Target, 2-amino-4-hydroxy-6-hydroxymethyldihydropteridine pyrophosphokinase from Thermodesulfobium: MPFSFLSLGSNIGYRKEYIKKAIRFLKKNCCEVIAVSHIYSTDPLEITDQPNFANCLILIKTKLSPKALLYICKHIEKEIGRFETFRYGPRVIDIDILSYNYYIGNNDMMEILNLSYKIVEKDLVVPHPKIVERDFIKALFNEILGRFYKKLQGVNRGDKIGYRTG

Starting binder, an 88-residue miniprotein: DDDDDLLLALIAIQIIFKILIAQGGASPSEVKKWRDIFSELAKVTKNPEVKEGLEELVSMMESGKPIEEDAEKYQKIMEEAVKDLQKQ

Folding the sequences together gives this model.
Amino acid sequence: MPFSFLSLGSNIGYRKEYIKKAIRFLKKNCCEVIAVSHIYSTDPLEITDQPNFANCLILIKTKLSPKALLYICKHIEKEIGRFETFRYGPRVIDIDILSYNYYIGNNDMMEILNLSYKIVEKDLVVPHPKIVERDFIKALFNEILGRFYKKLQGVNRGDKIGYRTG
Amino acid sequence: DDDDDLLLALIAIQIIFKILIAQGGASPSEVKKWRDIFSELAKVTKNPEVKEGLEELVSMMESGKPIEEDAEKYQKIMEEAVKDLQKQ
Repeated sequence: MPFSFLSLGSNIGYRKEYIKKAIRFLKKNCCEVIAVSHIYSTDPLEITDQPNFANCLILIKTKLSPKALLYICKHIEKEIGRFETFRYGPRVIDIDILSYNYYIGNNDMMEILNLSYKIVEKDLVVPHPKIVERDFIKALFNEILGRFYKKLQGVNRGDKIGYRTG
Repeated sequence: DDDDDLLLALIAIQIIFKILIAQGGASPSEVKKWRDIFSELAKVTKNPEVKEGLEELVSMMESGKPIEEDAEKYQKIMEEAVKDLQKQ
């Protein structure tokens, strides 16, 4: 079953709530959420030369094809934006497919999506990494990596020691 | 389940690696961190082909060459490890 890393970003309004709502919509649309990073956000009171944003990384498991997943992501963006049209307009959340990994006996699909900077397909666009600051994406992937790495170490050490010392 | 966690860790590392190469390479502390991670992952995998690939990555990082000089080789070894885990 395919795995996909998604970036959920919002730069206006109730940023964290839009991210949480997007996760709920993904769960209703054939996406099992495996992991959710911390929401990385700017300080609301901080004066910076960068726009305010909130981002998190999620890992999903899905049977949706890459194009079907893209369609669902774009539909969710529009649905959340429609609820906020009065206050902030329709563009309050971005859902970006960063990777799509699938074993099918031919690995071309996986390799294409793992090169998330370039998509050759006409209607399937992976966000340019320059639009999203590299350090915060790297930090989110390091957080998720740390969770799986710690689980791998814990399975080898932690859960079995109590029963096996006798 | 251990293979699923290893698979997902490697996918995350591949993406971080692509970001680092696009930034012009990795600092010495980042290289040490990755080498230590690959070394520990090699100890936990039961797949001998995956283990061999991870050990090769460690050896390449121990050489002291900047990772960007061999970026395609790093990517290929990680891709083969991901493929080998997904076949199971």

Every structure and outcome here was predicted by computation, and none rests on a binding measurement.

## Step 1: Glu30 and Val82

The starting binder served as the first template, the design to beat. Glu30→Asp shortened a helix 2 residue that formed a salt bridge with target Lys138, and Val82→Ile enlarged a helix 4 residue resting against target Met110. By the model, binding was about as likely as before, so the template stayed. Each new side chain only grazed its old partner, suggesting that neither contact was decisive.

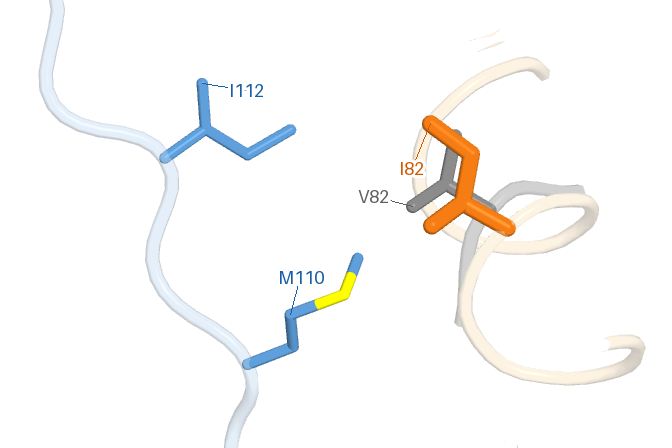
Val82→Ile near target Met110 and Ile112, with the old side chain gray, the new one orange and target residues blue. Only one of the repeated predictions is pictured each time, with dashes for its possible hydrogen bonds; only those that persist from model to model count as bonds in the text.

## Step 2: Lys83 and Gln86

Lys83→Glu and Gln86→Glu both fell in helix 4, where Lys83 had no lasting target contact and Gln86 lay against target Tyr103. The model judged the variant less likely to bind and could not place it reliably. Added negative charge near Tyr103 may have been unfavorable, but the two changes could not be separated.

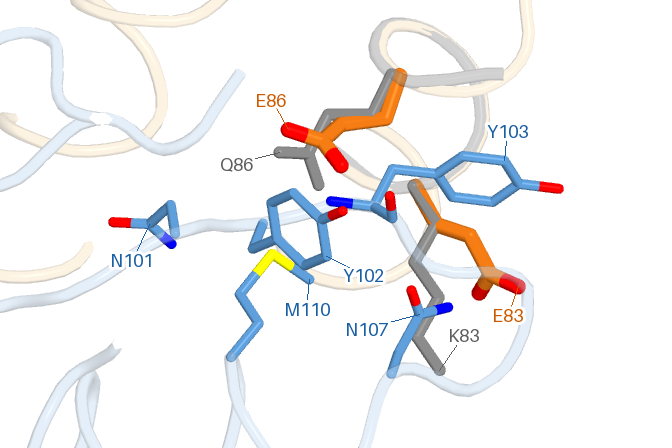
Gln86→Glu and Lys83→Glu, overlaid on the template's pose, near target Tyr102, Tyr103 and Met110.

## Step 3: Ala9 and Ile11

In helix 1, Ala9→Val replaced a residue that brushed target Leu145 and Phe148, and Ile11→Met replaced one touching target Phe5 and Asn101. The predicted chance of binding hardly moved, and neither change was kept. Val9 settled against target Leu145, Phe148, Tyr149 and Leu152, while Met11 traded Phe5 for Phe3. The wider nonpolar contact brought no net benefit.

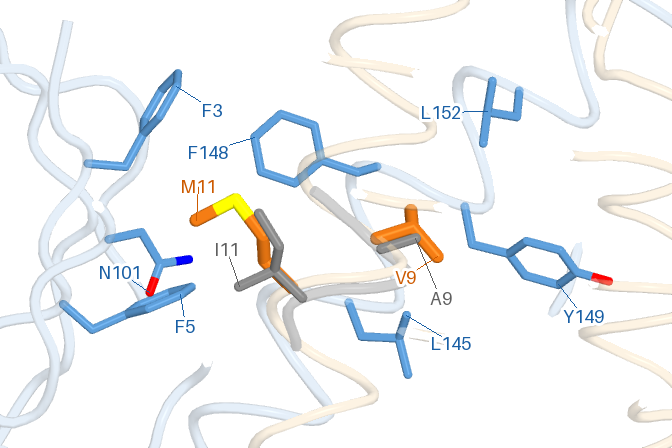
Ala9→Val and Ile11→Met among target Phe3, Phe5, Asn101, Leu145, Phe148, Tyr149 and Leu152.

## Step 4: Ile16 and Leu41

Ile16→Gln put a polar group where helix 1 met target Lys138, Phe141 and Asn142. Leu41→Ala trimmed a helix 2 residue that leaned on target Tyr149. Binding became less likely in the model, and no dependable pose emerged. Both changes removed nonpolar surface from the interface, so either could have been responsible.

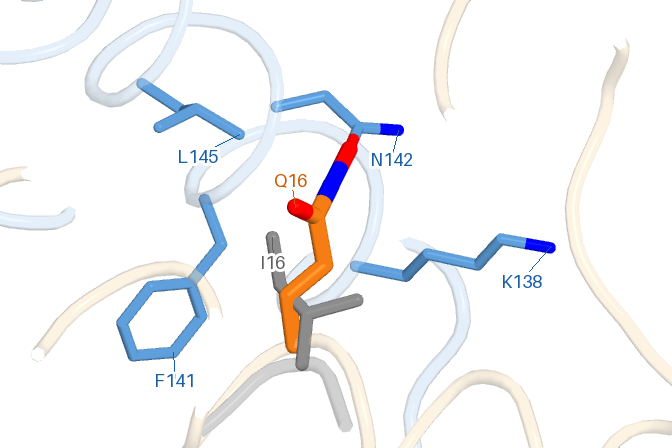
Ile16→Gln beside target Lys138, Phe141, Asn142 and Leu145.

## Step 5: Ile16 and Lys18

Ile16→Leu reshaped the side chain touching target Lys138, Phe141 and Asn142, while Lys18→Tyr, also in helix 1, replaced one lying against target Asn114 and Leu115. This variant was more likely to bind, by the model, and became the template.

Leu16 kept the old partners and added target Leu145. Tyr18 met target Leu115, Ile131 and Val132, a nonpolar patch that plausibly suits a ring better than a lysine. The binder also moved, drawing its Leu8 away from target Phe3 and Phe148. The gain belonged to the pair of changes.

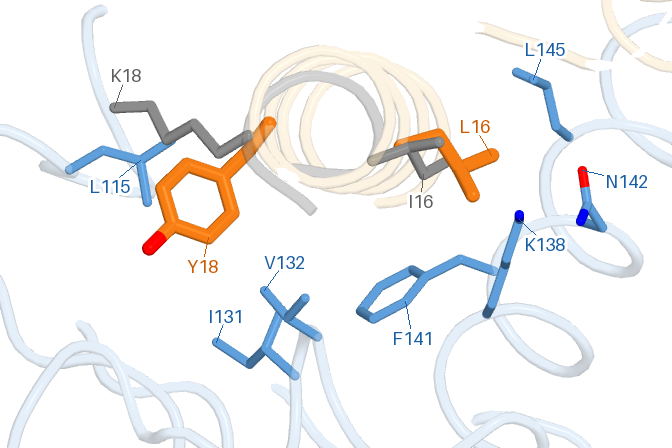
Ile16→Leu and Lys18→Tyr with target Leu115, Ile131, Val132, Lys138, Phe141, Asn142 and Leu145.

## Step 6: Leu41 and Lys83

Leu41→Asp altered a residue that now rested on target Leu152, and Lys83→Phe one that skimmed target Met110. The model rated binding far less likely and found no reliable arrangement. A carboxylate beside a leucine would be costly to shield from water, though the ring at position 83 may also have contributed.

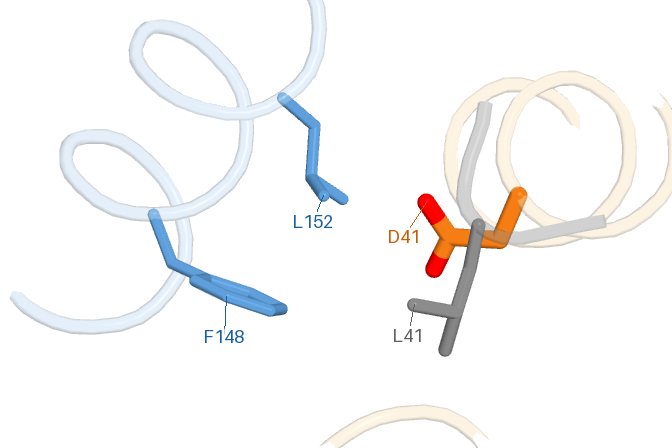
Leu41→Asp, overlaid on the template's pose, near target Phe148 and Leu152.

## Step 7: Gln14 and Gln75

Gln14→Trp enlarged a helix 1 residue in faint contact with target Leu113 and Leu115. Gln75→Phe, in helix 4, replaced one with no regular target partner. The variant was far less likely to bind, according to the model, and its placement was uncertain. The rings may have crowded the interface or disturbed the binder's fold, but no contacts were available to show it.

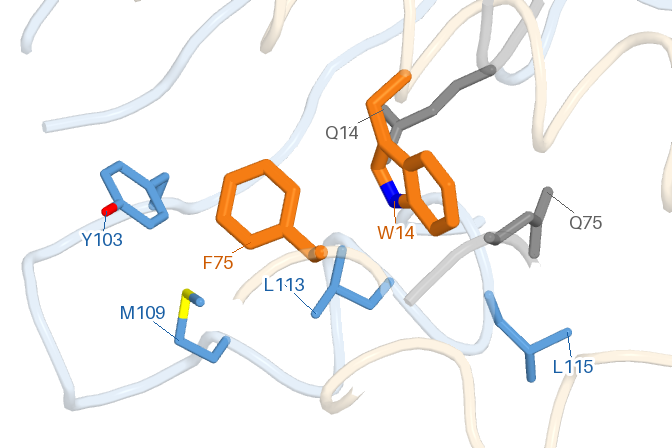
Gln14→Trp and Gln75→Phe near target Tyr103, Met109, Leu113 and Leu115.

## Step 8: Leu41

Leu41→Met was tried alone at the contact with target Leu152. The model found binding neither more nor less likely, and the template stood. Met41 only grazed Leu152, and in a shifted pose binder Lys33 hydrogen-bonded to target Asn142. Set beside the alanine and aspartate variants, this suggested that position 41 prefers a sizeable nonpolar side chain, although both of those carried second changes.

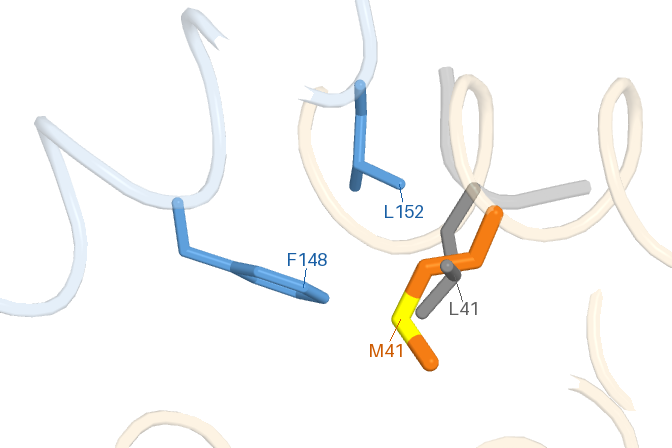
Leu41→Met beside target Phe148 and Leu152.

## Step 9: Glu79

Glu79→Asp shortened an acidic helix 4 residue that touched target Met110. With this change alone the binder was more likely to bind, by the model, and it became the new template.

Asp79 lay against target Asn114 instead, and the binder repositioned. Its Asp2 reached target Val155, and its Asp5 lay against target Lys151 and Leu152 while losing the salt bridge to Lys151. Since the charge at position 79 was unchanged, the shorter reach probably mattered, perhaps by pairing the acid with a polar neighbor.

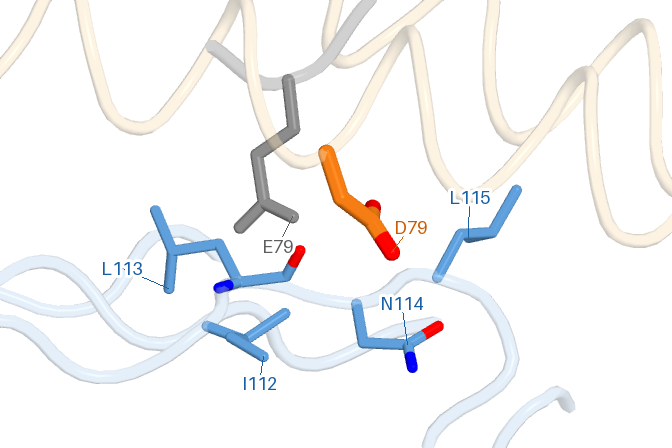
Glu79→Asp, with the old binder overlaid on the new pose, near target Ile112, Leu113, Asn114 and Leu115.

## Step 10: Leu6 and Glu30

Leu6→Tyr enlarged a helix 1 residue just within reach of target Leu152, and Glu30→Arg reversed a charge that now only brushed target Lys138. The modelled likelihood of binding fell sharply, leaving no trustworthy pose. Repulsion between Arg30 and Lys138 would fit the earlier tolerance of aspartate, but the bulk of Tyr6 was an equally open explanation.

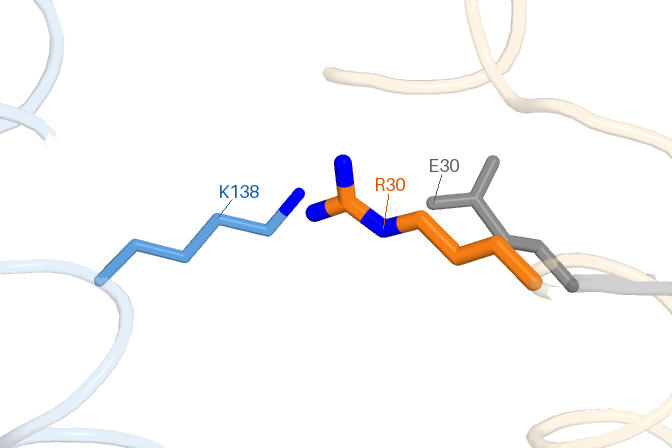
Glu30→Arg, overlaid on the template's pose, near target Lys138.

## Step 11: Met78

Met78→Ala cut back a helix 4 residue that made no consistent contact with the target. By the model, the result was far less likely to bind, and it could not be positioned with confidence. Interface contacts did not explain this. Met78 may have braced the binder's own helices, holding the binding face in shape.

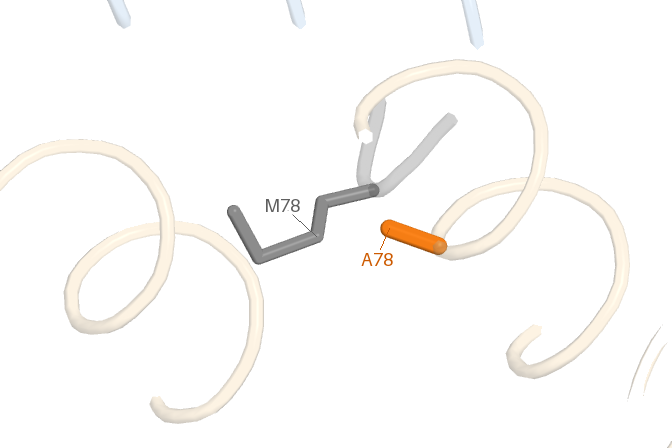
Met78→Ala, with no target residue near enough to draw.

## Step 12: Ile37

Ile37→Val removed one carbon from a helix 2 residue pressed against target Tyr149. Predicted binding was about equally likely, and the change was not adopted. Val37 still met Tyr149, and binder Glu40 gained a hydrogen bond to target Asn156. Either branched nonpolar residue seemed adequate against this ring.

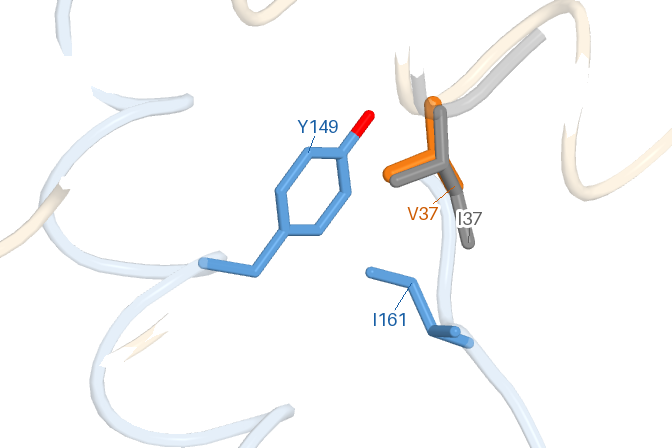
Ile37→Val near target Tyr149 and Ile161.

## Step 13: Asp1 and Lys87

Asp1→Tyr and Lys87→Met replaced charged residues at opposite ends of the binder, neither in persistent contact with the target in this template. The model considered the variant far less likely to bind. Tyr1 rested on target Leu152, Met87 grazed target Tyr103 and Gly105, and binder Asp2 lost target Val155. These modest differences did not account for so large a drop.

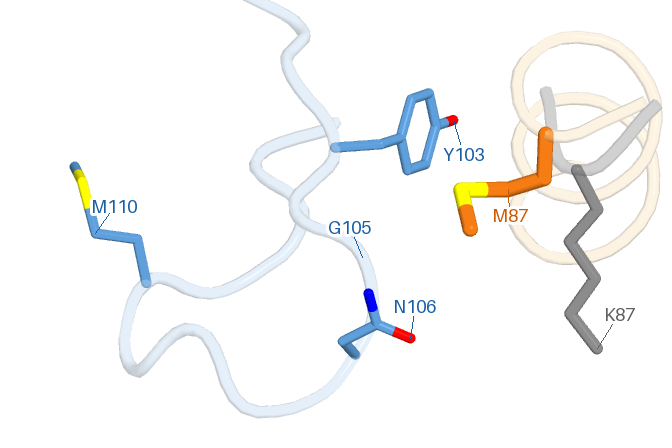
Lys87→Met near target Tyr103, Gly105, Asn106 and Met110.

## Step 14: Leu8 and Trp34

Leu8→Ile changed a helix 1 residue touching target Phe3, Ile34 and Phe148, and Trp34→Tyr changed a helix 2 residue lying on target Leu145. Binding was more likely, by the model, so both were carried into the template.

Ile8 exchanged Phe3 for target Leu59 and kept its other partners. Tyr34 stayed on Leu145 and hydrogen-bonded to target Asn142, as did binder Lys33, while binder Asp79 loosened from target Asn114. A ring bearing a hydroxyl plausibly suited this border between nonpolar and polar surface, though neither change was tested alone.

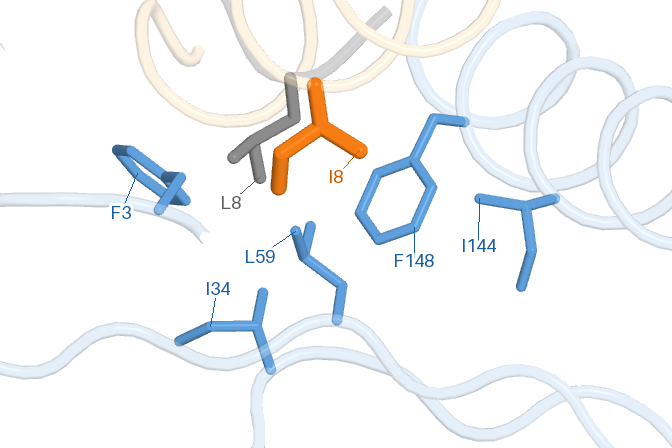
Leu8→Ile among target Phe3, Ile34, Leu59, Ile144 and Phe148.

## Step 15: Lys83

Lys83→Glu returned on its own, with Lys83 now lying against target Ile112. The model saw essentially the same chance of binding, and the template was retained. Glu83 kept that contact, probably through the carbon stem both side chains share. This pointed toward Gln86→Glu as the liability in step 2, although the template had since changed.

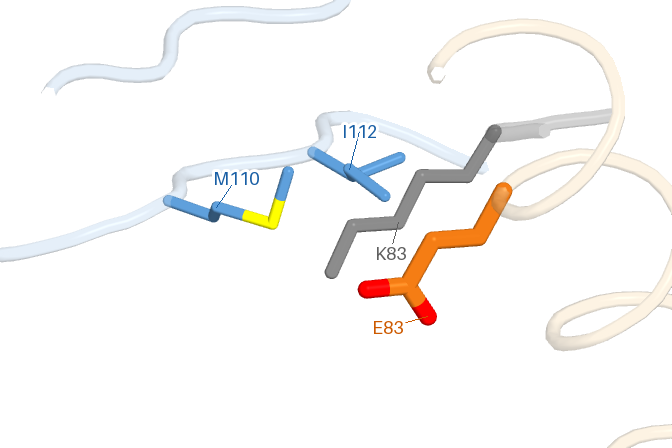
Lys83→Glu beside target Met110 and Ile112.

## Step 16: Leu16

Leu16→Lys introduced a positive charge against target Lys138, Phe141, Asn142 and Leu145. This made the binder far less likely to bind in the model. Lys16 kept only a glancing contact with Asn142. Binder Tyr18 lost target Ile131, and the hydrogen bonds from binder Gln23 to Lys138 and binder Lys33 to Asn142 disappeared. The site apparently needed a nonpolar occupant, consistent with the glutamine variant of step 4.

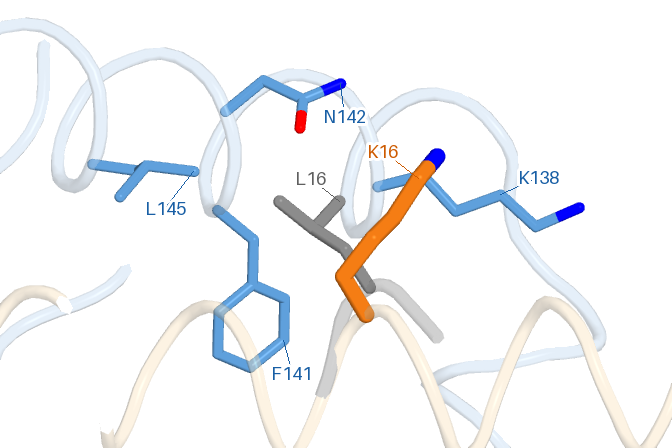
Leu16→Lys beside target Lys138, Phe141, Asn142 and Leu145.

## Step 17: Asp1

Asp1→Ser removed a charge from the binder's N-terminus, which had no stable hold on the target. The modelled likelihood of binding was little changed, so the template stayed. Ser1 also remained free of the target. Losing this aspartate's charge therefore seemed insufficient to explain step 13.

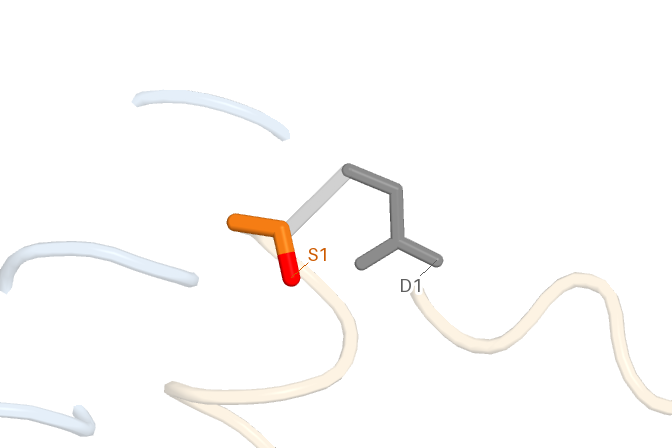
Asp1→Ser, with the old binder overlaid on the new pose and no target residue near enough to draw.

## The resulting design and the target's preferences

The best design was the step 14 template, carrying Leu8→Ile, Ile16→Leu, Lys18→Tyr, Trp34→Tyr and Glu79→Asp. By the model, it was far more likely to bind than the starting binder, and its interface was confidently predicted.

Final binder: DDDDDLLIALIAIQILFYILIAQGGASPSEVKKYRDIFSELAKVTKNPEVKEGLEELVSMMESGKPIEEDAEKYQKIMDEAVKDLQKQ

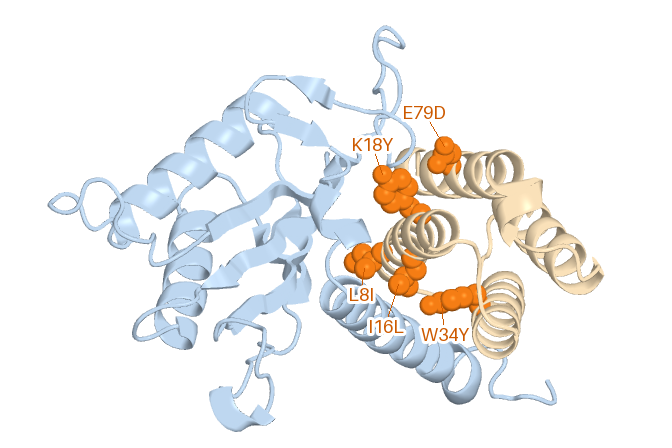
The whole final complex, with the target pale blue, the binder pale orange and side chains that differ from the start as orange spheres.

The predictions favored a largely nonpolar helix 1 as the core of the interface. Binder Ile8, Ile11 and Ile15 covered the target surface formed by Phe3, Phe5, Ile34, Leu59, Phe141 and Phe148. Position 16 suited an aliphatic residue against target Phe141 and Leu145, and position 18 did well with tyrosine against target Leu115, Pro127, Ile131 and Val132. On helix 2, they favored Tyr34 between target Asn142 and Leu145, isoleucine or valine at 37, and leucine or methionine at 41, near target Tyr149 and Leu152.

Around that core, the favored design paired binder Asp4 with target Lys61, Asp5 with Lys151, and Gln23 and Glu30 with Lys138. Its short Asp79 hydrogen-bonded to target Asn114 and Ser116 in the final complex.

The clearest predicted liabilities were lysine at binder position 16 and alanine in place of Met78. Paired changes also argued, less firmly, against glutamine at 16, alanine or aspartate at 41, arginine at 30, glutamate at 86, methionine at 87, and new aromatic rings at 1, 6, 14, 75 and 83.